# Mutating an antibody Fv against bleomycin resistance protein

The target is bacterial bleomycin resistance protein: MTMIELIKATPAFPVREIDKAVQFYKDKFGFDCRHKEDTFAILVRGNIELHLWASCNYSWKWKSIFLFLKPISSGAESFLAGTHSCRIEVKGVEELYKELKEKEVLHNEKTEIESTYYGTREFAALDLYGNLLSFYENV

The starting Fv, numbered sequentially along each chain, is: VH: QVQLVQSGAEVKKPGASVKVSCKASGYTFTSSPIHWVRQAPGQGLEWMGRIDPLLDDPKYAPRLQDRVTMTRDTSTSTVYMELSSLRSEDTAVYYCARVESPSKMYWGQGTTVTVSS VL: DVVMTQSPLSLPVTLGQPASISCKSSQSLQTSKGYTYLNWFQQRPGQSPRRLIYWVSDRASGVPDRFSGSGSGTDFTLKISRVEAEDVGVYYCMQFFDRIRTFGQGTRLEIK

Folding the sequences together gives this model.
Amino acid sequence: MTMIELIKATPAFPVREIDKAVQFYKDKFGFDCRHKEDTFAILVRGNIELHLWASCNYSWKWKSIFLFLKPISSGAESFLAGTHSCRIEVKGVEELYKELKEKEVLHNEKTEIESTYYGTREFAALDLYGNLLSFYENV
Amino acid sequence: QVQLVQSGAEVKKPGASVKVSCKASGYTFTSSPIHWVRQAPGQGLEWMGRIDPLLDDPKYAPRLQDRVTMTRDTSTSTVYMELSSLRSEDTAVYYCARVESPSKMYWGQGTTVTVSS
Amino acid sequence: DVVMTQSPLSLPVTLGQPASISCKSSQSLQTSKGYTYLNWFQQRPGQSPRRLIYWVSDRASGVPDRFSGSGSGTDFTLKISRVEAEDVGVYYCMQFFDRIRTFGQGTRLEIK
Repeated sequence: MTMIELIKATPAFPVREIDKAVQFYKDKFGFDCRHKEDTFAILVRGNIELHLWASCNYSWKWKSIFLFLKPISSGAESFLAGTHSCRIEVKGVEELYKELKEKEVLHNEKTEIESTYYGTREFAALDLYGNLLSFYENV
Repeated sequence: QVQLVQSGAEVKKPGASVKVSCKASGYTFTSSPIHWVRQAPGQGLEWMGRIDPLLDDPKYAPRLQDRVTMTRDTSTSTVYMELSSLRSEDTAVYYCARVESPSKMYWGQGTTVTVSS
Repeated sequence: DVVMTQSPLSLPVTLGQPASISCKSSQSLQTSKGYTYLNWFQQRPGQSPRRLIYWVSDRASGVPDRFSGSGSGTDFTLKISRVEAEDVGVYYCMQFFDRIRTFGQGTRLEIK
């Protein structure tokens, strides 16, 4: 019997300026840049890989029409910067929260870790364009 | 090693302005905000504000907001705090500070600003 | 704005004896979800301040275990189990609940 195995998923985030976003993720979230081009970057930290794609200033509806006339690599470039989210499982979510509070990248100044009904402790942070990173730890 | 080195002492007259520098070394300059805290002679600490050197996004204590400006120069890894319309009560030691982590913090040596006629 | 009030303002202590410093905020620094936004700082004579305790009770790097913090809501306490000569200085609590930070007026610890 041949088994199909899904291995991993890689989030793709729309950002306005690749160089500035890469620096933000390095300085604030501790990612390393594995690869960088003018419109694309690969960021890694531990087992987590994120892709950044340059996007335009127009809404996704307007941009999507024009993108039918051009190559599309991931789809993230079709959306406004800062419009995506992902969830990242973490060991040590309390320590990460305290670190990111000091770096002032939490969702807002009043953001705290929450205990959820489905058995996690979690909090949200934002990148410089508003892409949401939800960090969680299963309890 | 992490260092925050501040500019030298200043003597100013009321109504003037002062600009204190804080040069960072030994770490990635843009990785954390730089805070400013002052201490008048014989008095306690007063938080003045902070600047995020990556985003160039200062936030100020409301009491000082109309007189303080914080800027940075990434090419020299330096932040600046400028206080205008100086009064005698602005006589203080001015500190810059960087938080590396919740458990670890670095402070500049302090800059004495004296405002007298 | 949140006002931080410390007591006592002057605290003479005999070497080797415990010391206790109180800090009270004008409004709760604790949310219903349990986080409490209070730090303690120490300033030795002639030196820059240093972080001593963060998040009410966690000791900063290099801080001896004779220092401990506790409290909740509006009432906080810094304790030194056995005062040593190097502990002379001024101690400040600081709130960071919202977008601004405010310090208490300070407690001067001296050896009798």

All structures and binding effects here are computed predictions, not laboratory measurements.

## CDR-L1 and the surrounding loops

The first candidate carries Y35D in the light chain (LC), replacing a tyrosine that hydrogen-bonds to target E94 and R121 and rests against Y97 and I113. Predicted affinity falls. The aspartate cannot be placed reliably, but it probably gives up hydrophobic contact while bringing a negative charge near target E94.

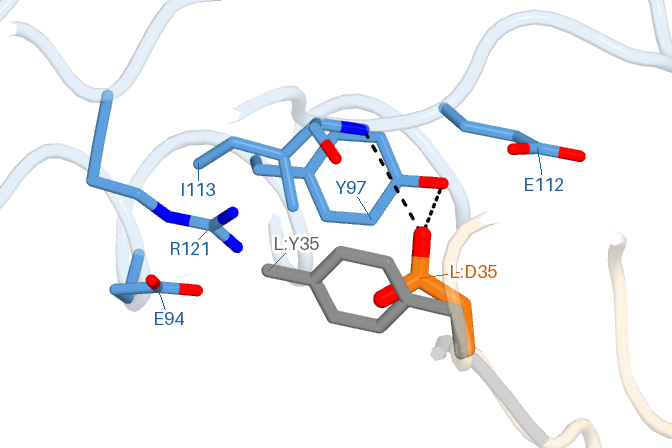
LC Y35D near target E94, Y97, I113 and R121, with the old side chain gray, the new one orange and target residues blue. Throughout, dashed lines are the polar contacts of just the one model drawn; the discussion ignores those that don't recur across predictions.

Next, heavy chain (HC) P102K is paired with LC R99H. The proline lies against target K98 and E99, and the arginine forms a salt bridge with target E109. Predicted binding is greatly reduced, and no dependable complex emerges. Repulsion from target K98 or loss of the salt bridge could be responsible.

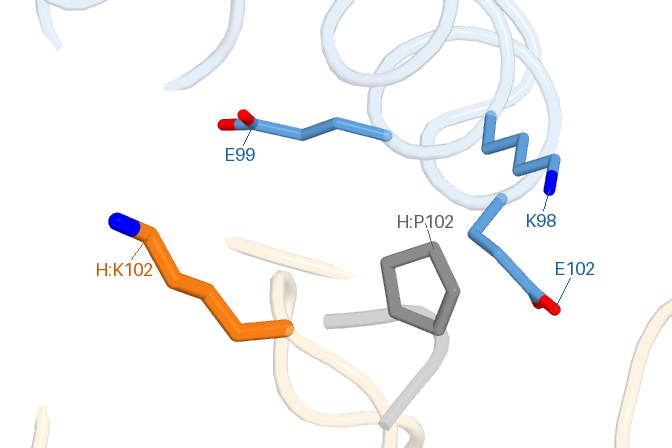
HC P102K, overlaid on the parent pose, with target K98, E99 and E102.

HC T30N/D52W comes with LC Y37R/Y54S. HC T30 hydrogen-bonds to target D27, HC D52 pairs with target K28, and LC Y37 hydrogen-bonds to target Y97 and E112 while contacting K101. LC Y54 has no consistent partner. Predicted affinity drops steeply. The binding geometry is uncertain, though disrupting several polar contacts at once is a plausible cause.

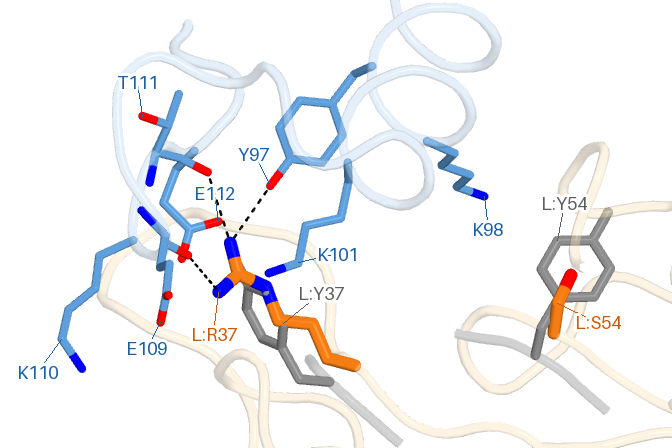
LC Y37R/Y54S beside target Y97, K98, K101 and E112.

LC K33E/D98Q replaces a lysine that contacts target E112 and salt-bridges to E114, plus an aspartate that grazes target K110. Predicted binding is improved, and this becomes the parent sequence. LC E33 still contacts target E114, but now hydrogen-bonds to the S115 backbone and forms a salt bridge with R121. LC Y35 loses its bond to target R121 and gains contact with K98. Since LC Q98 remains peripheral, the charge reversal seems the likelier contributor, although it is not tested alone.

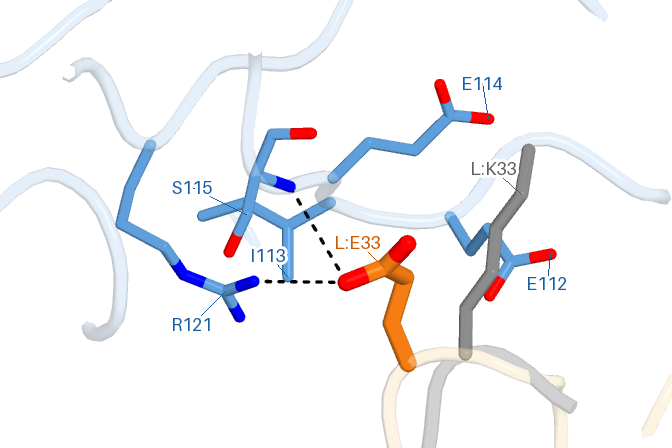
LC K33E among target E112, E114, S115 and R121.

## Around target K101 and K103

HC L55K with LC W55S alters two hydrophobic contacts: the leucine sits on target F24, and the tryptophan lies along target K98 and K101. The result is a large fall in predicted affinity. Neither new residue can be located with confidence. Lysines have long hydrocarbon stems, and serine probably cannot cover them as tryptophan does, while a charge may be unwelcome beside target F24.

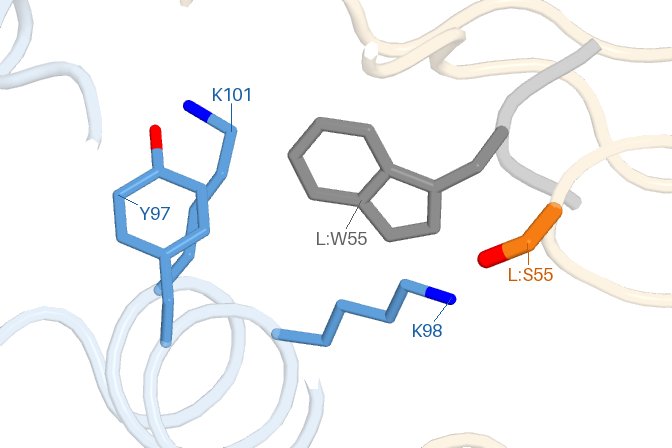
LC W55S facing target Y97, K98 and K101.

LC F96M changes only a phenylalanine that leans on target K101. Predicted binding is sharply reduced, leaving no trustworthy pose. Methionine is also hydrophobic, so the ring's flat, rigid shape may be what matters.

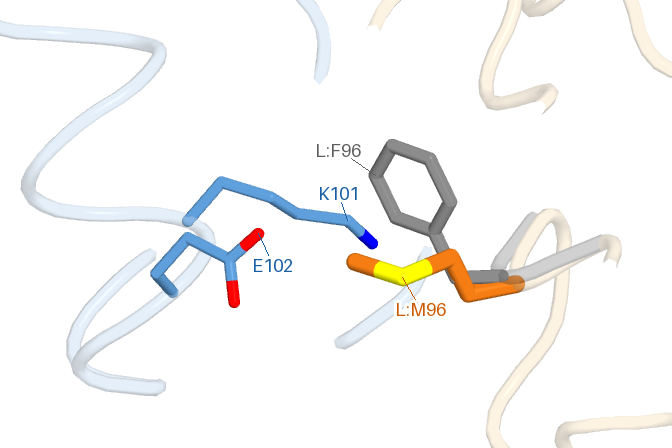
LC F96M, superimposed on the parent pose, with target K101 and E102.

In HC S31T/P33R, the original serine contacts target D27 and makes a backbone hydrogen bond with K103, while the proline only brushes target K28 and E102 through E104. Predicted affinity falls far below that of the parent sequence. The new contacts are unresolved, but arginine might be crowded or repelled between target K28 and K103.

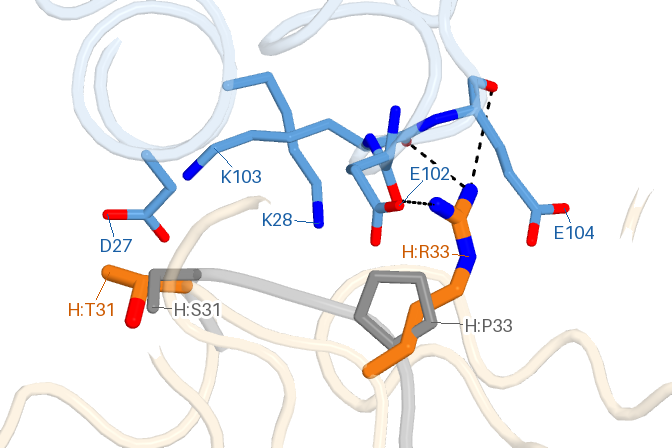
HC S31T/P33R near target D27, K28, K103 and E104.

## The CDR-L1 tip and both CDR3 loops

The next candidate combines HC P102A with LC E33N/F97V/Q98K. HC P102 contacts target K98 and E99, LC E33 engages target E114, S115 and R121, and LC F97 and Q98 skim target K101 and K110, respectively. Predicted binding is reduced. HC A102 makes no stable contact, and LC N33 shifts to target E112 and I113. New bonds appear, including a backbone hydrogen bond between LC V97 and target K101 and a salt bridge between LC R99 and target E104. They apparently do not offset the lost packing and the lost bridge to target R121.

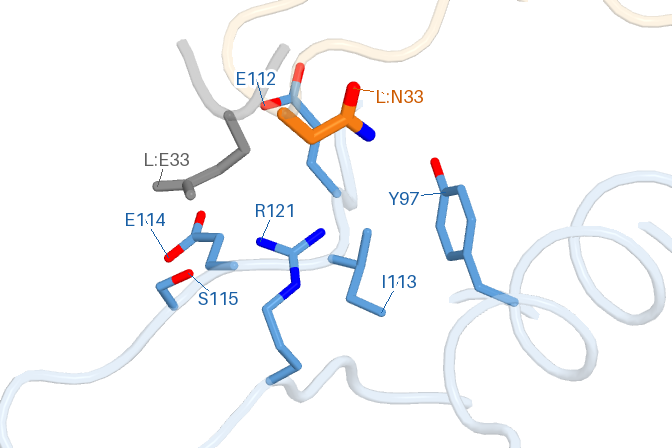
LC E33N alongside target E112, I113, S115 and R121.

HC D52G/V99D is joined by LC S32T/E33T. HC D52 and LC E33 form salt bridges with target K28 and R121, HC V99 rests on target E102, and LC S32 just reaches target E112. There is a steep loss of predicted affinity, with no reliable structure. Removing both bridges and putting an acid beside target E102 could each contribute.

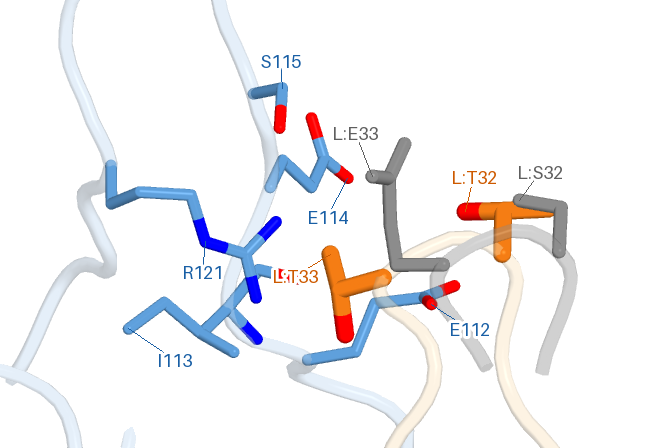
LC S32T/E33T, overlaid on the parent pose, with target E112, S115 and R121.

LC Y35K replaces the tyrosine, which in this parent sequence hydrogen-bonds to target E94 and contacts Y97, K98 and I113. Predicted affinity falls. The lysine forms a salt bridge with target E94 and still meets I113, but it leaves Y97 and sits near the positive K98. Repulsion and lost packing likely outweigh the new ion pair.

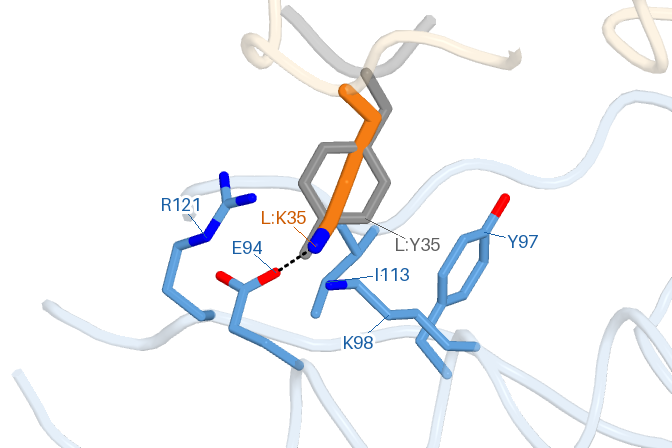
LC Y35K with target E94, Y97, K98 and I113.

## Around target E104

HC P33L is a single mutation of the proline that lightly touches target K28 and E102 through E104. Predicted binding is greatly improved, and the leucine joins the parent sequence. It settles against target E104, probably filling space that proline leaves open without adding a charge near the target lysines.

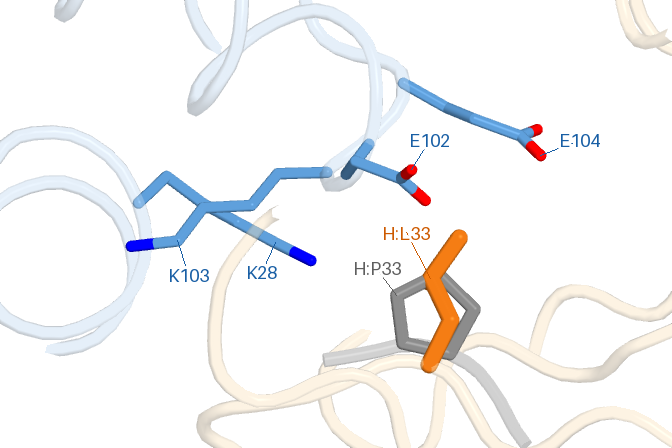
HC P33L beside target K28, E102, K103 and E104.

LC R101Y swaps out an arginine that is salt-bridged to target E104. This candidate has reduced predicted binding. Tyrosine hardly reaches the glutamate, which suggests that target E104 benefits from a positive partner as well as from packing.

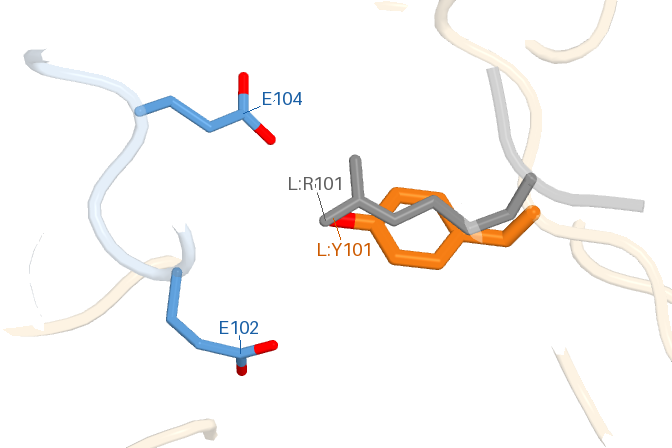
LC R101Y opposite target E102 and E104.

## Along the target helix from E94 to K103

LC Y35L returns to the tyrosine that hydrogen-bonds to target E94 and lies against Y97, K98 and I113. Predicted affinity rises, so the mutation is kept. Leucine contacts target E94, Y97 and I113 without that hydrogen bond. Nearby, LC E33 gains a hydrogen bond to target S115 and LC F96 a backbone one to target K101, while LC T31 loses its bond to target E112. Taken with aspartate and lysine, this suggests that the site prefers an uncharged, hydrophobic side chain.

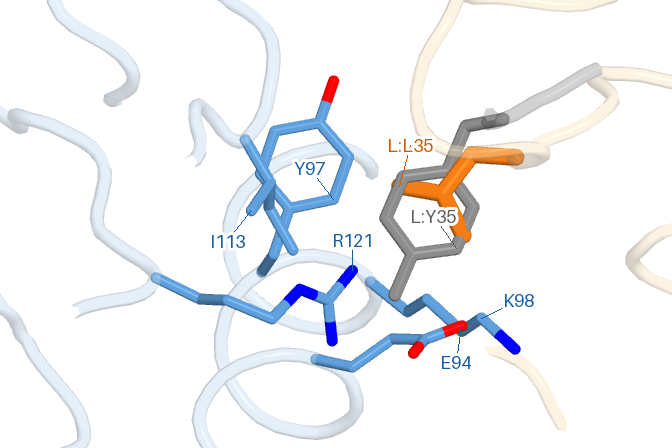
LC Y35L among target E94, Y97, K98 and I113.

HC L33H is combined with LC Y37L. The leucine now contacts target K103 and E104, and the tyrosine hydrogen-bonds to target Y97 while lying against both Y97 and K101. Predicted binding is much reduced. The histidine keeps the leucine's contacts and adds a hydrogen bond to target K28, whereas LC L37 retains only target K101. LC F96 also loses its backbone bond to that lysine. Losing target Y97 is a reasonable explanation, but the histidine may share the blame.

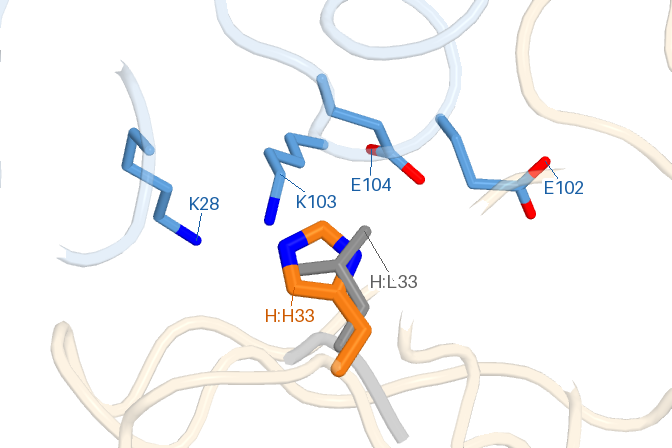
HC L33H near target K28, K103 and E104.

HC T28S/P102L comes with LC V56L/F97L. HC T28 grazes target Q23 and D27, and HC P102 contacts target K98, E99 and E102. LC V56 has no steady partner, and LC F97 makes a backbone hydrogen bond with target K101. Predicted affinity rises, and all four mutations are carried forward. HC L102 lies against target K98 and E99, LC L97 keeps the backbone bond, and the other two make little or no contact. The contacts do not clearly explain the gain, and no single mutation can take the credit.

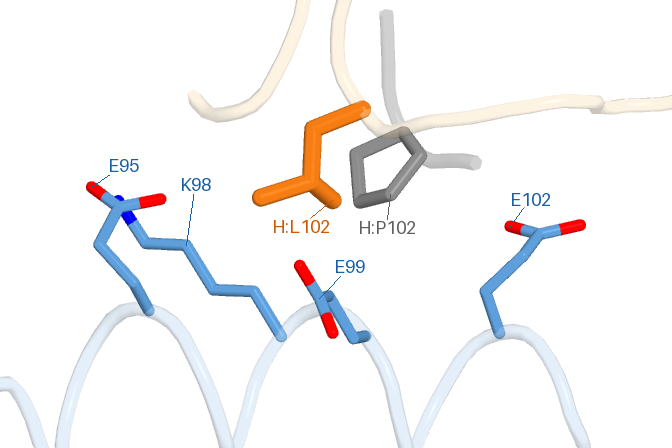
HC P102L with target E95, K98, E99 and E102.

## The whole interface

The best design carries HC T28S/P33L/P102L and LC K33E/Y35L/V56L/F97L/D98Q, and its predicted affinity is far above that of the starting Fv: VH: QVQLVQSGAEVKKPGASVKVSCKASGYSFTSSLIHWVRQAPGQGLEWMGRIDPLLDDPKYAPRLQDRVTMTRDTSTSTVYMELSSLRSEDTAVYYCARVESLSKMYWGQGTTVTVSS VL: DVVMTQSPLSLPVTLGQPASISCKSSQSLQTSEGLTYLNWFQQRPGQSPRRLIYWLSDRASGVPDRFSGSGSGTDFTLKISRVEAEDVGVYYCMQFLQRIRTFGQGTRLEIK

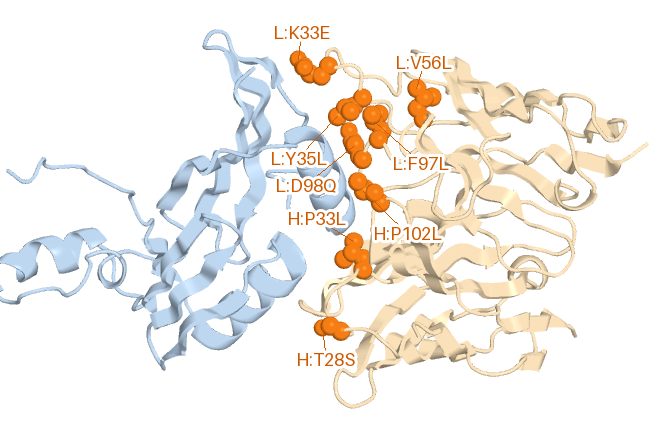
The final complex, with the target pale blue, the binder pale orange and side chains that differ from the start as orange spheres.

The predictions favor hydrophobic cover along the target helix and the adjoining E104. Leucine at HC 33 and LC 35 has the most direct support, as does phenylalanine at LC 96 against target K101. Combined mutations give less certain support for keeping LC Y37 and W55 aromatic, HC 99 and 102 nonpolar, and HC L55 against target F24.

Around that core, the models favor matched charges: LC R101 and R99 with target E104 and E109, HC D52 with target K28, and LC E33 with target R121. They argue against breaking those pairs, removing the rings around target K101, or putting charges at packing positions such as LC 35, even where a new salt bridge can form.